Side-chain replacements in a minibinder against a Vibrio DUF2913 protein

A tyrosine stands out from a helical face of the target, a DUF2913 family protein from Vibrio, with several leucines nearby and polar and charged residues around them. A helical minibinder of 65 residues is modelled against this face. All structures and binding outcomes here are computer predictions, and none has been measured.

Target sequence: MTDSTFHKQLSDVLTNALLHLYLEVTKSQKFFTTQARNQIIIRYIKPLVKDRRYALVKKRLKTISLMKPAGESIEKRLLQIVDSYQSVINPNDSEKLFRVLTHMEKGGIHSMLTESDDMDDQDILMVSEAKIAESFDADGLMLKPLTLFIKTEHPDVIERELSVLGFFSISASTPPEKTSMYEFTLSPLNT

Starting binder: MPRIIKHVDDYTLEEFIDIFRFIFNHPGLSPEIREALFEALYARARGSLSGEAFARFSELIESER

Modelled complex:
């Protein structure tokens, strides 16, 4: 069971609670205070705590159902949770790079920021900090391909592991002579 | 206080349109959240409205977006 299933079911319930709130607000011409909006959301969620369809998220629904109507805006809290779900399932390109490097670390391939490719250590991914700064804009969108360097005896394994998350198009260059220094270029996918 | 909680699967075409217009005109939503709510509303309308009613819903929201 992955966190994405939990987040999807939670997001589904919370968006439905927001849709319910918005329907109630549109049916009335009166102003709804924060407390009144909170009460509408709580009344919608409370019976769902015991609903088998939402058993996976029962604990979260119970927590929301016990929030105080006179307290902070439950609507804003739900919007924040839904927004954070969107960030989990739709990473920007800089977050995609971070996840690829984290995957490589779990497989024993560490990464290092360097200004040059003259590092002699085996199986360390090297990337220029300046090149990262040039490759991504302030919103995390990849503007141009990024090249990583690694000295390795198993470039096919490196290429495969760089590709496994499906976030980037990967191309490898053959090293000159017997240096064993491979270059892997990450390019954005067309999505 | 006995009030029937209406679930999204029970919304009429008119109710879906009312919710769409509220979300479209809501001044406090970020673009990302607004789009997520539209996607949720669209998915629920697809699953609960008849094919004819959903087609009318889809035409209307495309014309107003």
């Amino acid at each position: 069971m992955t966190d994405s299933t939990f987040h999807k079911q939670l997001s589904d319930v919370l968006t439905n609670a927001l849709l319910h709130l918005y329907l109630e607000v549109t049916k009335s011409q009166k102003f709804f205070t924060t407390q009144a909006r909170n009460q509408i959301i709580i009344r919608y969620i409370k019976p769902l705590v015991k609903d088998r369809r939402y058993a996976l998220v029962k604990k979260r629904l119970k927590t929301i159902s016990l929030m105080k109507p006179a307290g902070e805006s439950i609507e804003k809290r739900l919007l924040q949770i839904v927004d954070s779900y969107q960030s989990v399932i739709n990473p920007n390109d800089s977050e995609k790079l971070f996840r690829v490097l984290t995957h490589m670390e779990k497989g024993g391939i560490h990464s290092m920021l360097t200004e040059s490719d003259d590092m002699d250590d085996q199986d360390i991914l090297m990337v220029s900090e300046a090149k990262i700064a040039e490759s991504f804009d302030a919103d995390g969108l990849m503007l141009k391909p990024l090249t990583l360097f690694i000295k390795t005896e198993h470039p096919d394994v490196i290429e495969r592991e760089l590709s496994v998350l499906g976030f980037f198009s990967i191309s490898a260059s053959t090293p000159p002579e017997k240096t064993s220094m491979y270059e892997f270029t990450l390019s954005p996918l067309n999505t | 206080m006995p009030r029937i909680i209406k679930h999204v699967d029970d919304y009429t075409l008119e109710e879906f349109i009312d919710i769409f217009r509220f979300i479209f005109n809501h001044p406090g939503l970020s673009p990302e959240i607004r789009e997520a709510l539209f996607e949720a509303l669209y998915a629920r309308a697809r699953g609960s409205l008849s094919g004819e009613a959903f087609a009318r819903f889809s035409e209307l929201i495309e014309s107003e977006r």

Each variant makes one or two replacements in the binder and is compared with the parent sequence, meaning the best design so far.

The first variant combines R3I and F22I. Binder R3, in the opening loop, forms a salt bridge with target E24, while F22, in helix 1, rests against target Y22, V25 and T26. The change is predicted to hurt binding. I3 finds no lasting partner, I22 misses target V25, and the binder shifts, drawing its I5 away from target R43 and Y44. The lost charge pair or the lost ring could be responsible, and neither replacement is kept.

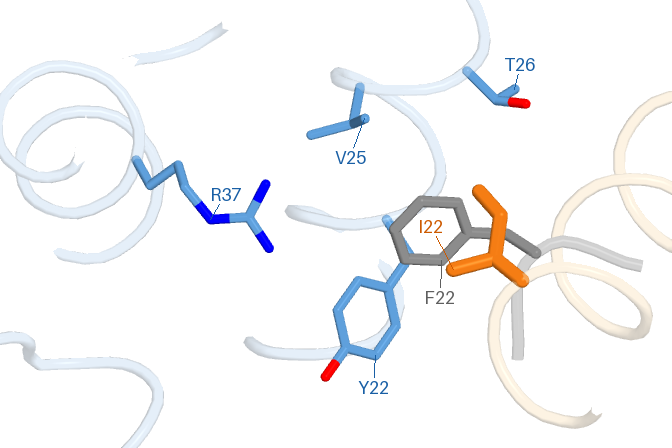
F22I beside target Y22, V25, T26 and R37, with the old side chain gray, the new one orange and target residues blue. Throughout, dashed lines are the polar contacts of just the one model drawn; the description keeps to bonds found in a majority of the models.

Next come I23K and R44L. Binder I23, in helix 1, touches target Y22, and R44, in helix 2, hydrogen-bonds to target N16. The complex bearing both is predicted to be far looser than with the parent sequence. No reliable binding position emerges, so the new contacts are unknown. Plausibly, lysine is costly to bury where isoleucine sat, and the leucine side chain cannot supply a hydrogen bond.

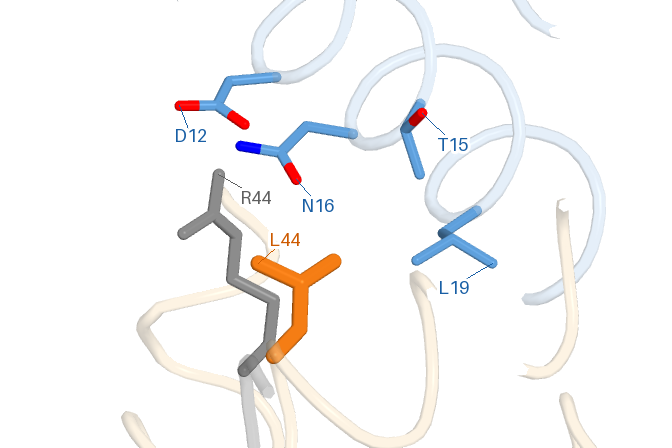
R44L with target D12, T15, N16 and L19.

E59A shortens a helix 3 glutamate that has no regular contact with the target. As far as predicted binding goes, it is neutral. Alanine makes no contact either, as expected away from the interface, and the parent sequence stays unchanged.

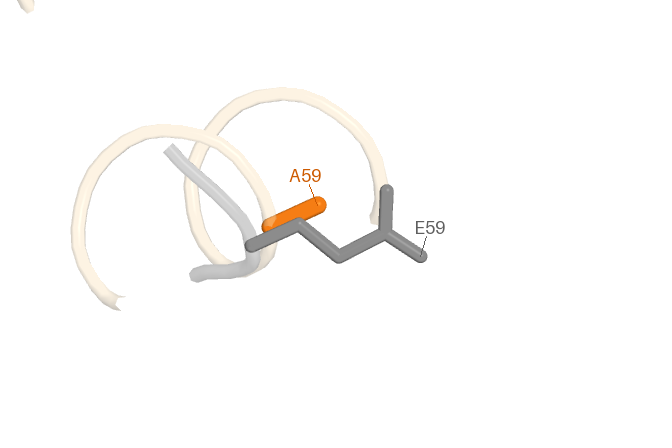
E59A, with no target residue near enough to draw.

H26N replaces a histidine in the loop after helix 1 that leans on target Y22. Placed in the parent sequence, it leaves modelled binding about where it was and is not adopted. Asparagine has no steady partner, and the binder shifts: helix 2 gains contacts with target V82 and L19, while others disappear, including that of binder I23 with target Y22. These gains and losses may cancel.

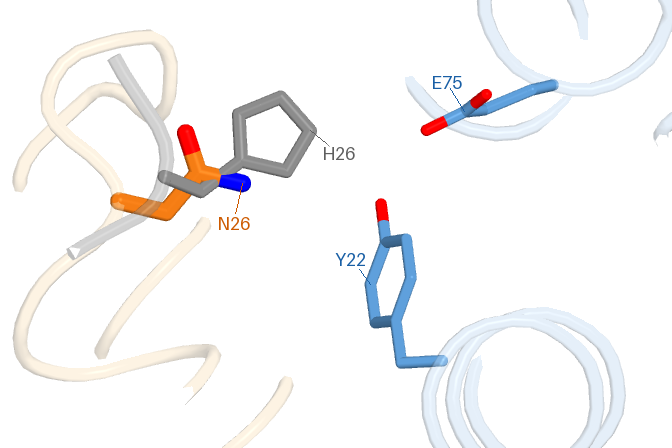
H26N with target Y22 and E75.

L41K and R44E both alter helix 2, where L41 meets target L19 and R44 bonds to target N16. Compared with the parent sequence, they are predicted to reduce affinity greatly, and the binder can no longer be placed with confidence. Lysine puts a charge against a hydrophobic leucine, and glutamate brings negative charge near target D12. Either could account for the loss.

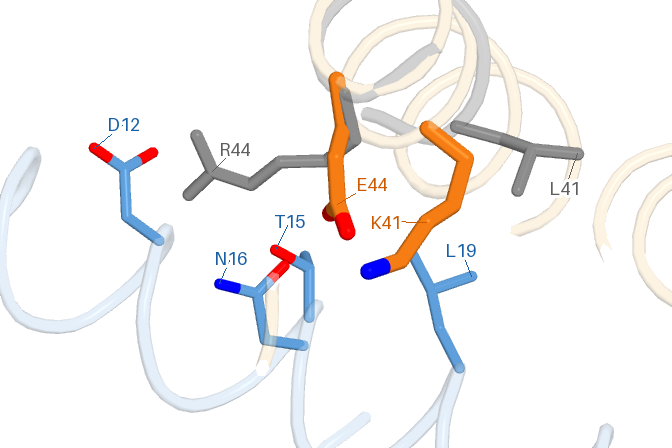
R44E and L41K laid onto the parent's pose, with target D12, T15, N16 and L19.

Another variant pairs F22Y with E35D. Binder F22 lies against target Y22, V25 and T26, whereas E35, in helix 2, has no stable partner. The change is predicted to help binding. The new tyrosine keeps the ring's contacts and adds a hydrogen bond to target R37, while D35 stays out of contact. The added hydroxyl is the likelier cause, though it is not tested alone and some contacts elsewhere also change. Both replacements enter the parent sequence.

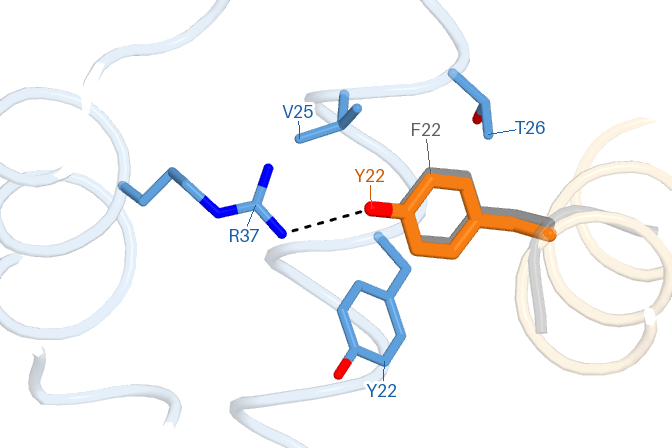
Binder F22Y with target Y22, V25, T26 and R37.

H26Y returns to the loop histidine that touches target Y22. The resulting complex is expected to be tighter than with the parent sequence. Binder Y26 still meets target Y22 and also reaches target E75, lying against it and forming a hydrogen bond. Its longer reach may suit this mixed aromatic and acidic spot. H26Y is carried forward.

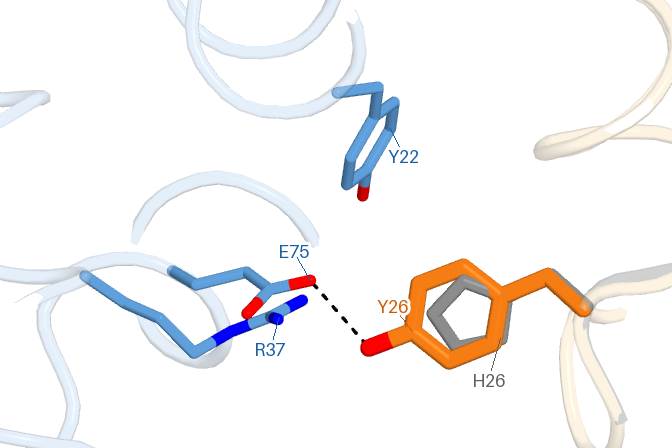
H26Y with target Y22, R37 and E75.

R46Q removes a positive charge from a helix 2 position with no persistent target contact. For computed binding, it is neutral. Glutamine also stays clear of the target, which probably explains the indifference, and the parent sequence retains R46.

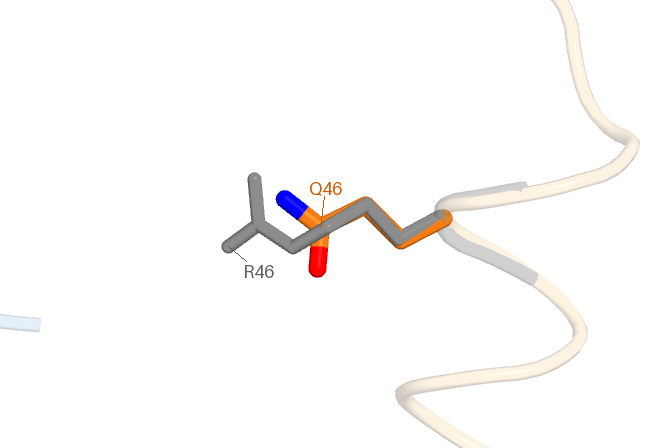
R46Q, with the old binder laid onto the new pose and no target residue close enough to show.

I19V and L37A trim two hydrophobic side chains. Binder I19, in helix 1, contacts target L23, and L37, in helix 2, contacts target T15 and L18. In the parent sequence, the pair shifts predicted binding sharply for the worse, leaving no dependable model of the complex. Smaller side chains may leave gaps against the target or loosen the binder's own core.

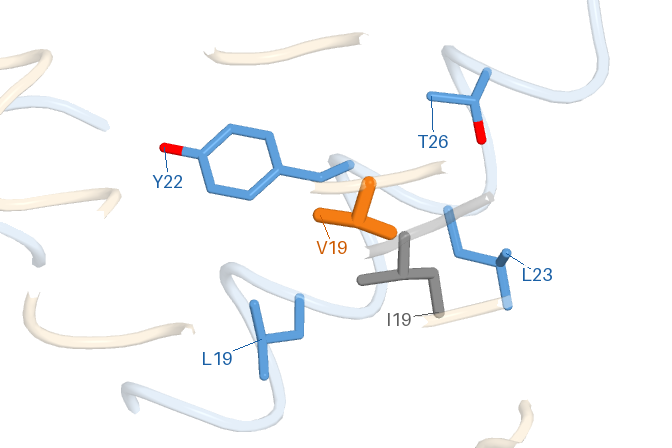
I19V with target L19, Y22, L23 and T26.

Y11K and L29I change two loop residues, which touch target L23 and L79 respectively. Together they are predicted to lower affinity far below that of the parent sequence. Binder K11 still reaches target L23 but sits near the positive target K27, and I29 loses hold of target L79. Binder E32 also ends up near the negative target D83. Like-charge repulsion and a poorer fit of isoleucine, which branches closer to the backbone, may both contribute.

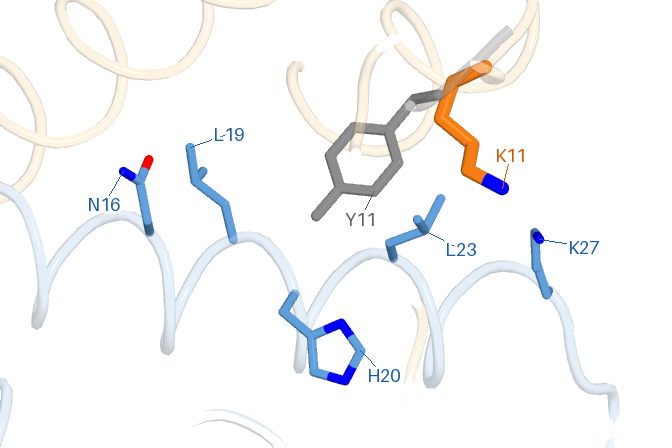
Y11K with target N16, L19, H20, L23 and K27.

Y26G removes the loop side chain that contacts target Y22 and hydrogen-bonds to target E75. The change is roughly neutral for predicted binding, although glycine keeps neither interaction. The contacts do not explain this, and it warns against crediting the earlier gain to the E75 bond alone. The parent sequence keeps Y26.

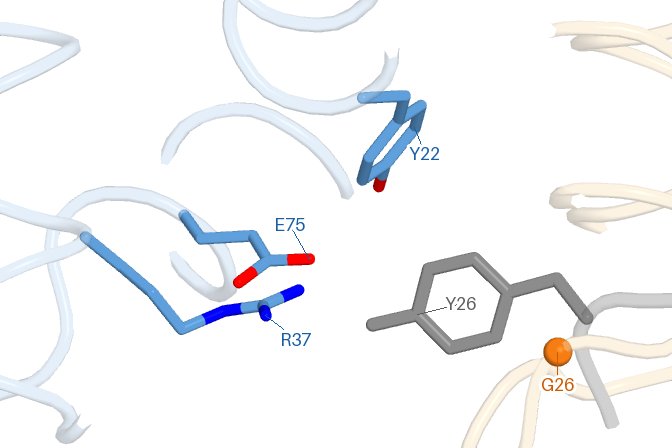
Y26G with target Y22, R37 and E75.

Y26F and L41K alter that same tyrosine, beside target Y22 and E75, and the helix 2 leucine that covers target L19. The modelled complex is likely much looser than with the parent sequence, and its arrangement is uncertain. Since position 26 tolerates even glycine, suspicion falls on the charge at 41, although L41K is not tested by itself.

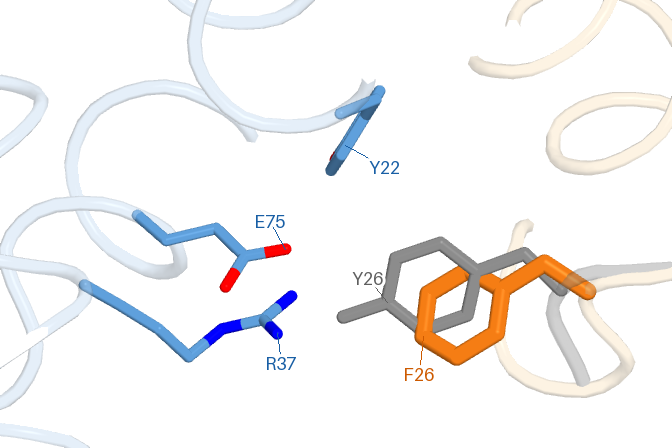
Y26F laid onto the parent's pose, with target Y22, R37 and E75.

E15K and Y22A both fall in helix 1. Binder E15 touches target L23 and forms a salt bridge with target K27, while binder Y22 lies on target Y22, V25 and T26 and bonds to target R37. For predicted binding, the pair is strongly detrimental, and no trustworthy placement is found. Reversing the charge probably turns attraction into repulsion, and alanine gives up a broad ring surface. Their shares cannot be separated.

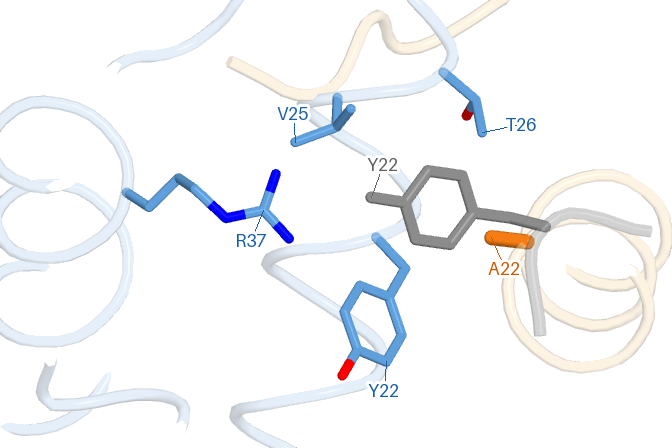
Binder Y22A laid onto the parent's pose, with target Y22, V25, T26 and R37.

L37N and A40Y sit a turn apart in helix 2. Binder L37 rests on target T15 and L18, and A40 only grazes target T15 and L19. Introduced into the parent sequence, they cause a large unfavorable shift in computed binding, with no clear docking position. Asparagine may be too polar for this patch, and tyrosine too bulky for the space alanine occupies.

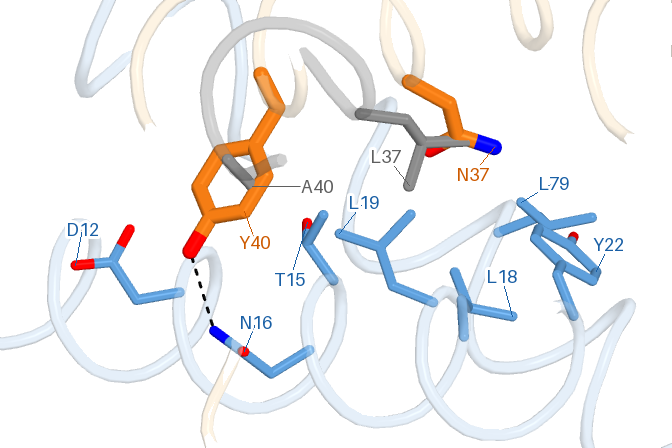
A40Y and L37N with target residues including T15, L18, L19, Y22 and L79.

M1L and I33Q change the binder's first residue, which has no steady target contact, and a helix 2 isoleucine lying against target L79 and D83. Compared with the parent sequence, they are predicted to enhance affinity. Binder L1 remains free, and Q33 keeps the contact with target L79 but not D83. A polar amide may be more comfortable than isoleucine near an aspartate, but no new bond explains the gain, and neither replacement is isolated. Both are kept.

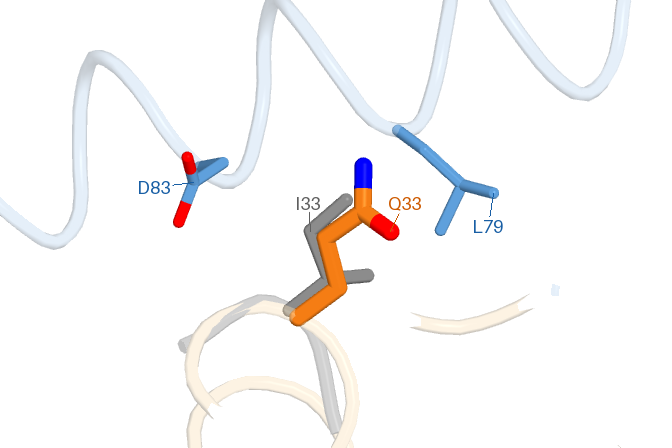
I33Q, with the old binder laid onto the new pose, beside target L79 and D83.

The best design overall carries M1L, F22Y, H26Y, I33Q and E35D. It is predicted to bind far better than the starting binder, and its interface is modelled with confidence.

Final binder: LPRIIKHVDDYTLEEFIDIFRYIFNYPGLSPEQRDALFEALYARARGSLSGEAFARFSELIESER

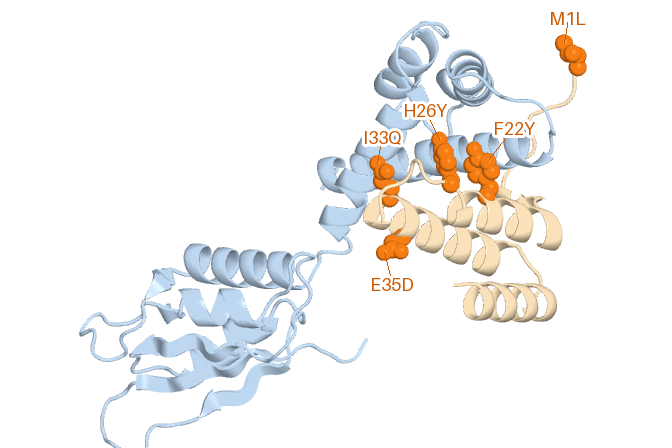
The whole final complex, with the target pale blue, the binder pale orange and the side chains that differ from the start as orange spheres.

Against this target, the predictions favor a hydrophobic center with polar partners at its edges. Binder Y11, E15 and I19 surround target L23, binder I23 meets target Y22, binder L41 covers target L19, and binder L29 and Q33 share target L79. In the opening loop, binder I5 rests on target H20 and Y44. At binder position 22 the favored residue is tyrosine, whose ring covers target Y22, V25 and T26 while it bonds to target R37. Arginine suits position 44, where in the final model it bonds to target N16 and pairs with target D12. Tyrosine is preferred to histidine at 26, although glycine does about as well as tyrosine, and position 33 accepts a polar side chain. Positions 46 and 59 appear to matter little.

The predictions disfavor variants that put charges at binder positions 23 or 41, shrink 19 and 37, crowd 40, swap leucine for isoleucine at 29, remove the ring at 22 or the arginine at 44, or bring lysine near target K27. Each of these cautions comes from paired replacements, so it marks a likely risk whose individual cost remains unknown.